Designing a small binder for ClpS

The target is a ClpS core domain-containing protein from Amycolatopsis, possibly just one domain of it. The binding site is mostly helical, with a short loop along one edge.

Target sequence: MEEERPWAVIVHNDDVNTFVGVGYVVHTVFGLPLDRAAELVRDVHTTGEALLTWCAGREQAEELVSRFQVWGIRATVRGSAHA

The starting design, a 94-residue minibinder: SEEELEEELKREMGRPYTAIRFLARMHKEEGEEELIEFLKDEPIREEVEELLEEAKEAVKKVKNEEAKELAKRNIKIIEKAVKKAKKEVEEENQ

Backbone model:
């Protein structure tokens, strides 16, 4: 039985990234299927941010953010308390 | 080694080649069809068209001939995939 996952990882637009880089990293590093990676890139392009995934622990979400930061991609952790 | 050549290209060509390298790696590991599907996304494809133009100019200044040929080969692979993706999107919209 899977636990509740209250911690969201959000990918953000910025002036330094390429959309190629965002799509590549979410696909190859995080393992998102290509159609989902393309949707995420489109959301980042259109609205400025997109949901990557939900995590059960905050530490897990922060680790993902750190991995994206190594690739130069802006990401943050957002708690479900905002919902 | 190929990795040494790619590091030299990254230094000499900058951001345009870094993107081309990512796409070339996707092509090698997942195949042309997967690369084409990735390039059907308009924000990605439009960016790649700009980066390809920049990469083609930058490669002319690369002095190491082996590195230059590697970069040219990868640029051609990505150009072909972009053209195919563009054509497929146009056909799907008609």

On the target, the loop runs from D15 to T18, and helices supply F19, V20, G21, G23, Y24, H27, T28, L34, A38, V41, R42, H45 and W71. The binder meets them with its second, third and fourth helices and a loop.

Every structure and binding effect here comes from computational prediction, with nothing measured. Each candidate is made from the current lead, initially the starting design, and compared with it.

The first candidate changes F to L at position 38 and E to T at position 47. Binder F38 rests against target G23 and L34, while binder E47 touches target T18 and F19 and hydrogen-bonds to the backbone of F19 and V20. The predicted effect is unfavorable for binding, and the candidate has no reliable placement. Both side chains lose reach, but their effects cannot be separated here.

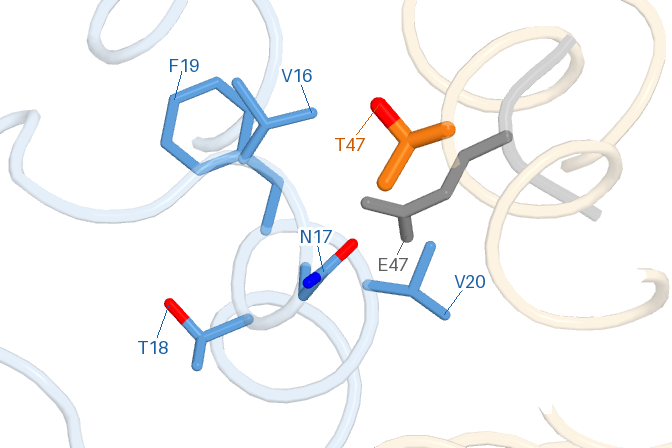
E to T at position 47 near target T18, F19 and V20, with the old side chain gray, the new one orange and the target blue. Each close-up shows one of several predicted models, with close polar atoms joined by dashes; the text goes by what most predictions agree on, which may be fewer bonds.

Next comes E to R at position 30, where the glutamate touches and hydrogen-bonds to target H27. Placed in the current lead, it shifts predicted binding unfavorably and leaves the pose uncertain. Arginine reverses the charge and cannot accept a hydrogen bond, so it may suit that histidine poorly.

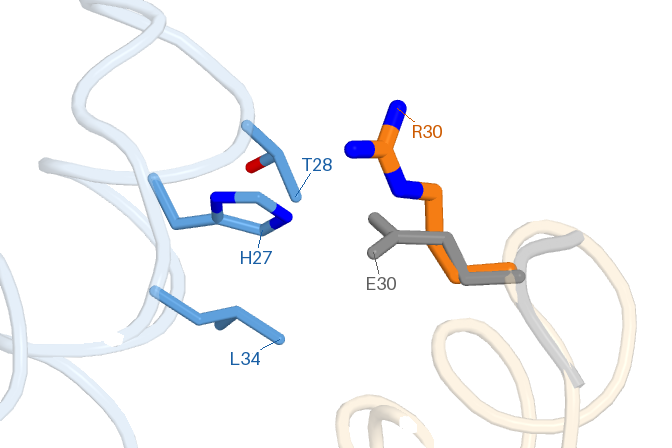
E to R at position 30, overlaid on the earlier pose, with target H27, T28 and L34.

Another candidate combines L to K at position 23 with D to P at position 41. The leucine contacts target V20; the loop aspartate touches target A38 and forms a salt bridge with target R42. The binder is now expected to bind far less readily, with no dependable pose. A charge beside the greasy valine, the missing salt bridge or a stiffened loop could each contribute.

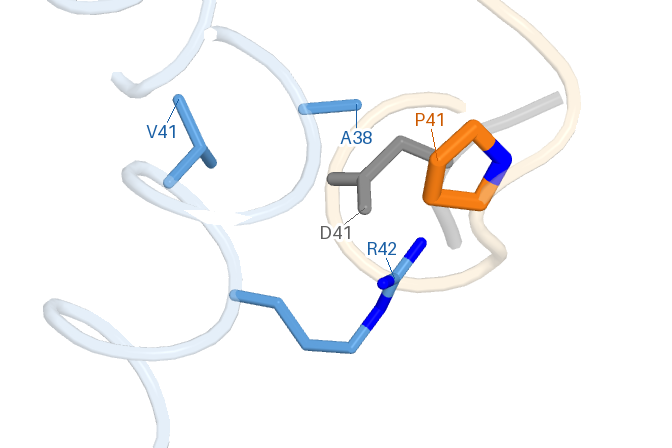
D to P at position 41, overlaid on the earlier pose, with target A38, V41 and R42.

F to L at position 38 now appears alone, replacing the ring beside target G23 and L34. The modelled effect on binding is unfavorable, and the placement is unresolved. Glycine has no side chain, so it probably leaves a flat patch that a broad ring covers better than leucine.

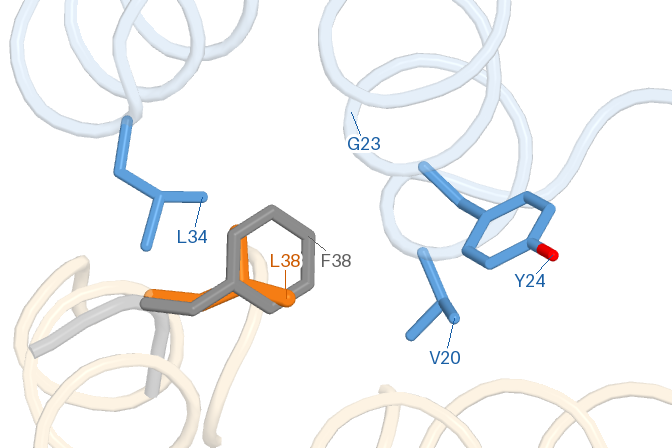
F to L at position 38, overlaid on the earlier pose, with target V20, G23, Y24 and L34.

F to V at position 22 replaces the ring lying against target G21, Y24 and W71. It moves predicted binding unfavorably, and no clear pose emerges. Valine is probably too short to span this aromatic patch.

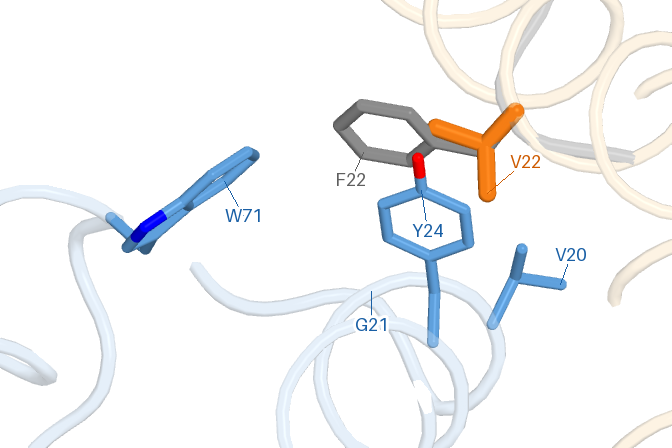
F to V at position 22, overlaid on the earlier pose, with target G21, Y24 and W71.

In the fourth helix, P to E at position 43 replaces a proline touching target F19 and H45. The binder is predicted to bind less readily, and its position is uncertain. A carboxylate may be costly to bury against phenylalanine.

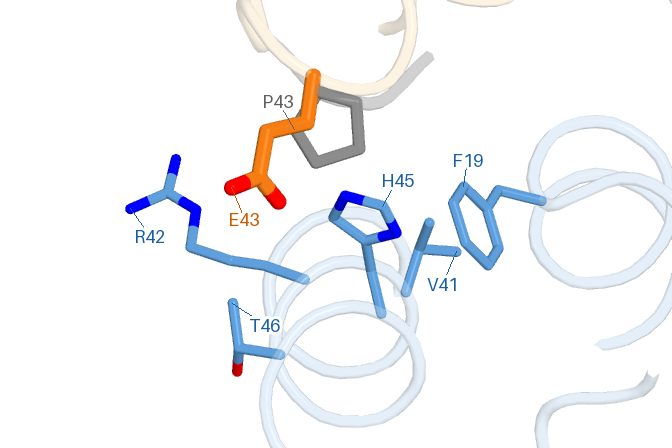
P to E at position 43, with target F19, V41, R42 and H45.

P to V at position 43 replaces the same proline by target F19 and H45. The computed effect is favorable for binding, and this becomes the current lead. Valine keeps both contacts, so they do not explain the gain, though a compact, branched hydrocarbon plausibly fits more snugly.

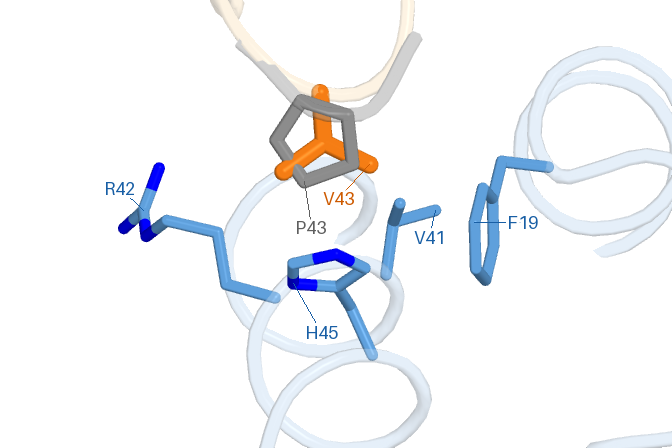
P to V at position 43, with target F19, V41, R42 and H45.

E to R at position 47 replaces the glutamate bonded to the backbone of target F19 and V20. In the current lead, it shifts predicted binding sharply for the worse, leaving no trustworthy pose. These target residues begin a helix, where exposed backbone NH groups typically welcome a negative charge. Arginine probably cannot take over that capping role.

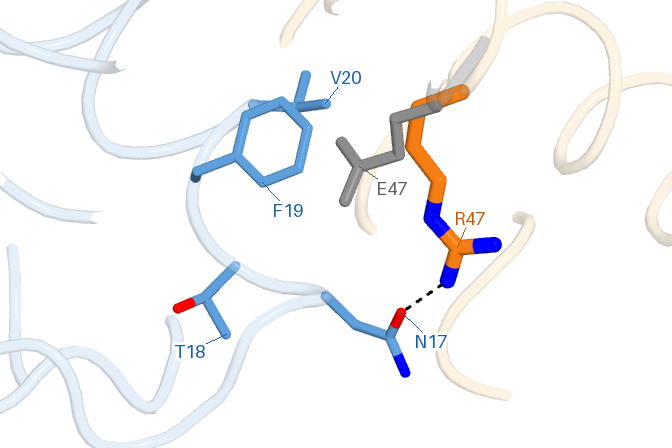
E to R at position 47, with target T18, F19 and V20.

The next pair is V to Q at position 43 and L to H at position 51. The valine contacts target F19 and H45, and the leucine grazes target T18. The binder is expected to bind far less readily and cannot be placed with confidence. Both replacements make a hydrophobic position more polar, and either could be responsible.

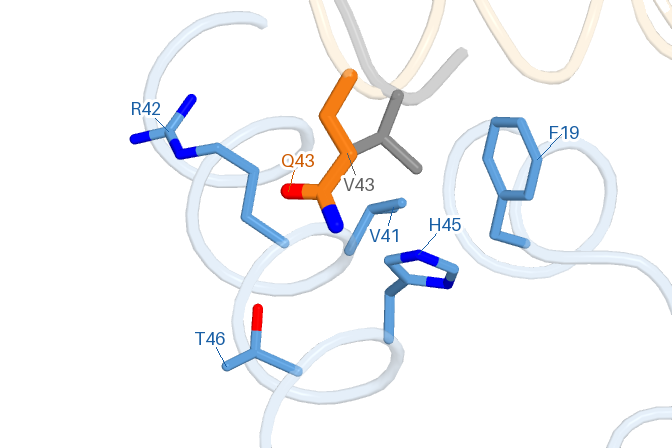
V to Q at position 43, with target F19, V41, R42 and H45.

F to Y at position 22 comes together with V to A at position 48. The ring sits against target G21, Y24 and W71, while the valine only brushes target V20. The predicted effect is strongly favorable for binding, and the current lead takes on both replacements. Each keeps its predecessor's contacts, leaving the gain unexplained. The hydroxyl may suit the edge of the aromatic patch, or alanine may help the helix form and settle, but neither is tested alone.

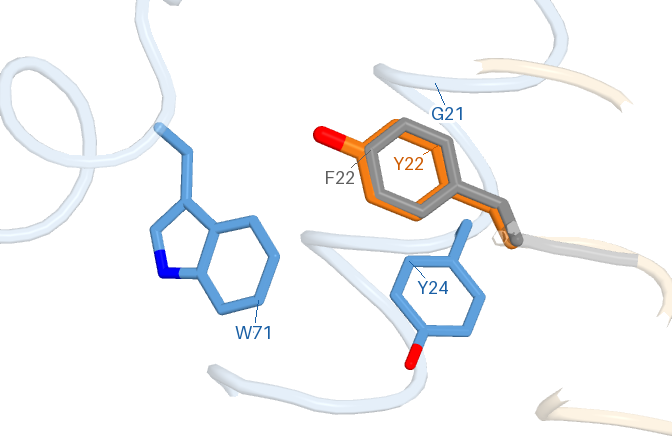
F to Y at position 22, with target G21, Y24 and W71.

A to I at position 19 is paired with E to L at position 42. The alanine touches target V20, and the glutamate skims target R42. Together they push modelled binding far in the unfavorable direction. The isoleucine reaches target T18 as well as V20, but the leucine holds no consistent contact. Binder R25 also loses target Y24, and binder L51 loses target T18. Crowding at position 19 or the lost negative charge near the target's arginine could be the cause.

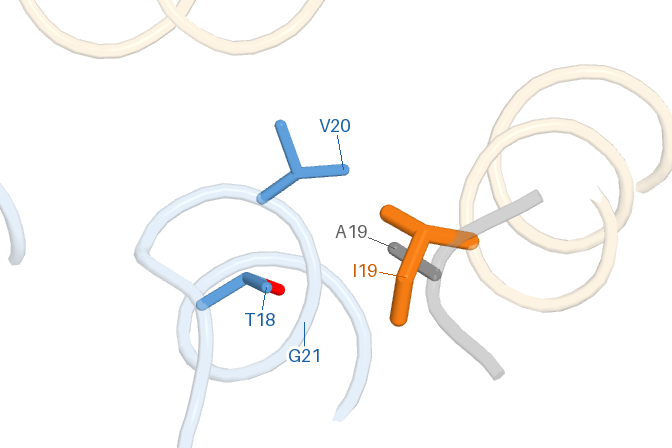
A to I at position 19, with target T18, V20 and G21.

E to N at position 34 alters a residue that happens to face the target's own L34. The binder is predicted to bind about as before, so the current lead stays. Asparagine keeps the contact, suggesting that it needs no charge.

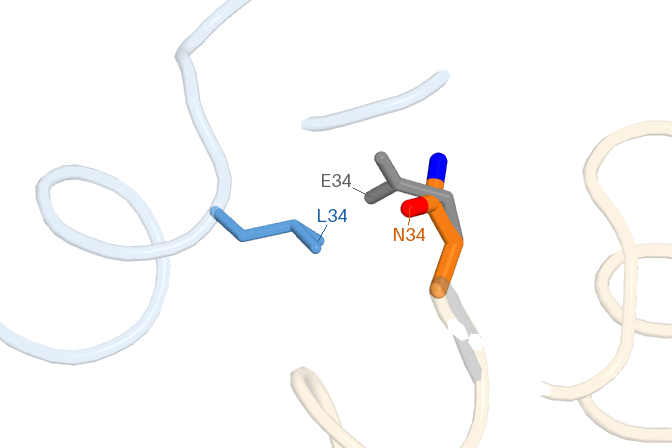
E to N at binder position 34, with target L34.

L to V at position 51 replaces a leucine that, in the current lead, leans on target T18. The computed effect is unfavorable for binding. Valine no longer holds that contact, and binder R15 loses its hydrogen bond to the backbone of target V16. Binder Y22 gains a hydrogen bond to the backbone of target W71, binder E29 gains one to target Y24, and binder F38 reaches target V20. These apparently do not repay a looser hold on the target's loop.

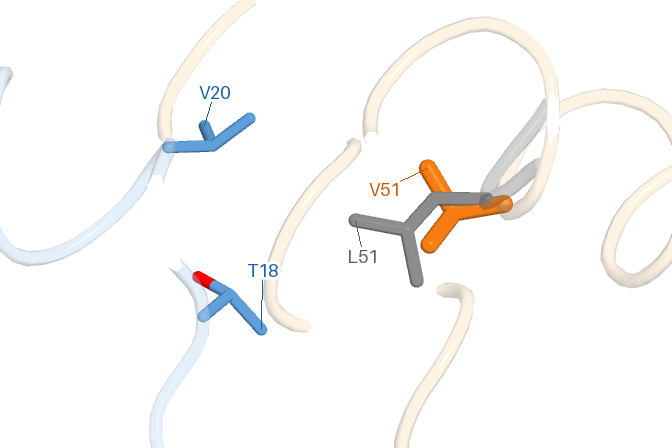
L to V at position 51, with target T18 and V20.

E to K at position 47 returns to the glutamate at the backbone of target F19 and V20. It shifts predicted binding very unfavorably, and the pose is unsettled. Like arginine, lysine is positive and cannot accept those hydrogen bonds, which supports the capping explanation.

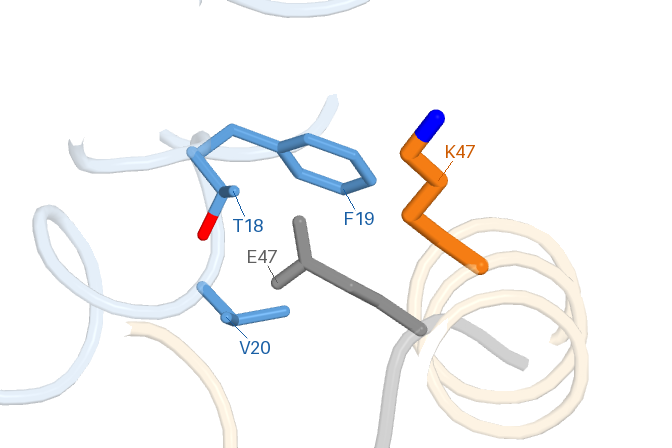
E to K at position 47, with target T18, F19 and V20.

L to Q at position 51 again replaces the leucine against target T18. The binder is expected to bind less readily. Glutamine makes only glancing contact, and binder R15 again lets go of target V16. The same bonds from binder Y22 and E29 appear, and binder R25 reaches target W71. With valine, this suggests that the position needs both length and hydrophobicity.

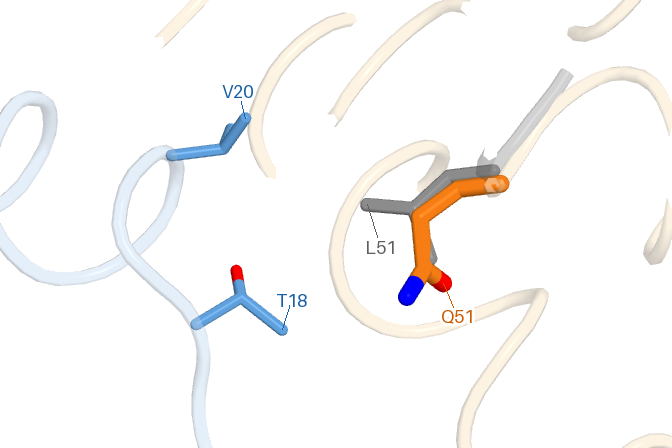
L to Q at position 51, with target T18 and V20.

D to Q at position 41 replaces the aspartate that touches target A38 and pairs with target R42. The modelled effect is unfavorable for binding. Glutamine keeps the alanine contact, and binder R15 gains a hydrogen bond to the backbone of target N17. The salt bridge is gone, however, which is the likely cost.

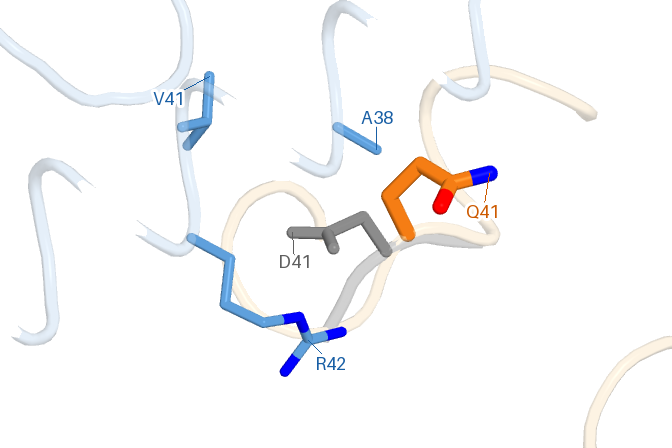
D to Q at position 41, with target A38, V41 and R42.

I to F at position 44 replaces an isoleucine resting on target V41. Placed in the current lead, it sets predicted binding back severely. The ring touches target F19, V20, G23, A38 and V41, but binder V43 loses target V41 and H45. Binder E30 switches its hydrogen bond from target H27 to T28, while binder E34 bonds to H27. The bulky ring probably wedges its neighbors out of place.

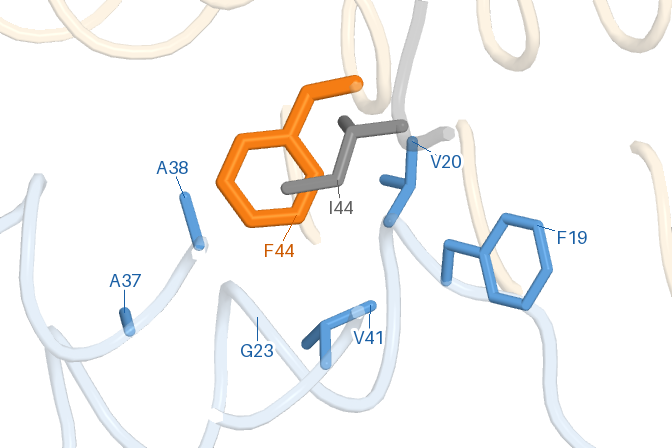
I to F at position 44, with target F19, V20, G23, A38 and V41.

R to L at position 25 replaces an arginine lying against target Y24. The binder is predicted to bind much as before, and the current lead is retained. Leucine touches the same tyrosine, so the arginine's hydrocarbon stem may matter more than its charge.

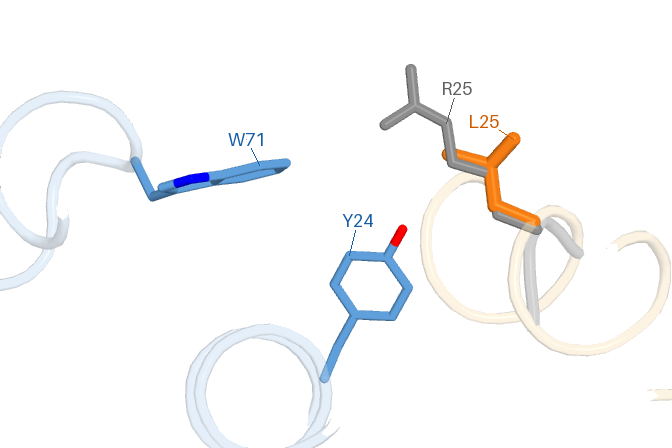
R to L at position 25, with target Y24 and W71.

The best design overall carries P to V at position 43, F to Y at position 22 and V to A at position 48. Its predicted binding is far better than the starting design's, and its interface is modelled with confidence.

Final sequence: SEEELEEELKREMGRPYTAIRYLARMHKEEGEEELIEFLKDEVIREEAEELLEEAKEAVKKVKNEEAKELAKRNIKIIEKAVKKAKKEVEEENQ

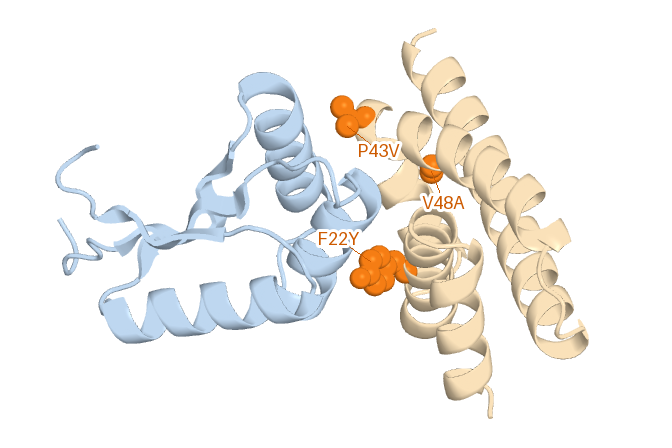
The final complex, with the target pale blue, the binder pale orange and the changed side chains as orange spheres.

For this target, the predictions favor hydrophobic side chains of well-matched size. They favor aromatic rings at binder position 22, against target G21, Y24 and W71, and at 38, over target G23 and L34. Valine suits position 43 beside target F19, isoleucine suits 44 against target V41, and leucine suits 51 at target T18. Binder A19 and L23 cover target V20, though neither is varied alone.

The predictions also favor acidic side chains in specific places: binder E47 at the backbone of target F19 and V20, binder D41 opposite target R42, and binder E30 at target H27. Binder positions 25 and 34 tolerate the replacements tried. Avoid positive charge at 30 and especially 47, a neutral amide at 41, glutamate at 43, smaller side chains at 22 and 38, a shorter or polar one at 51, and a bulky ring at 44, where extra contacts come with much weaker predicted binding.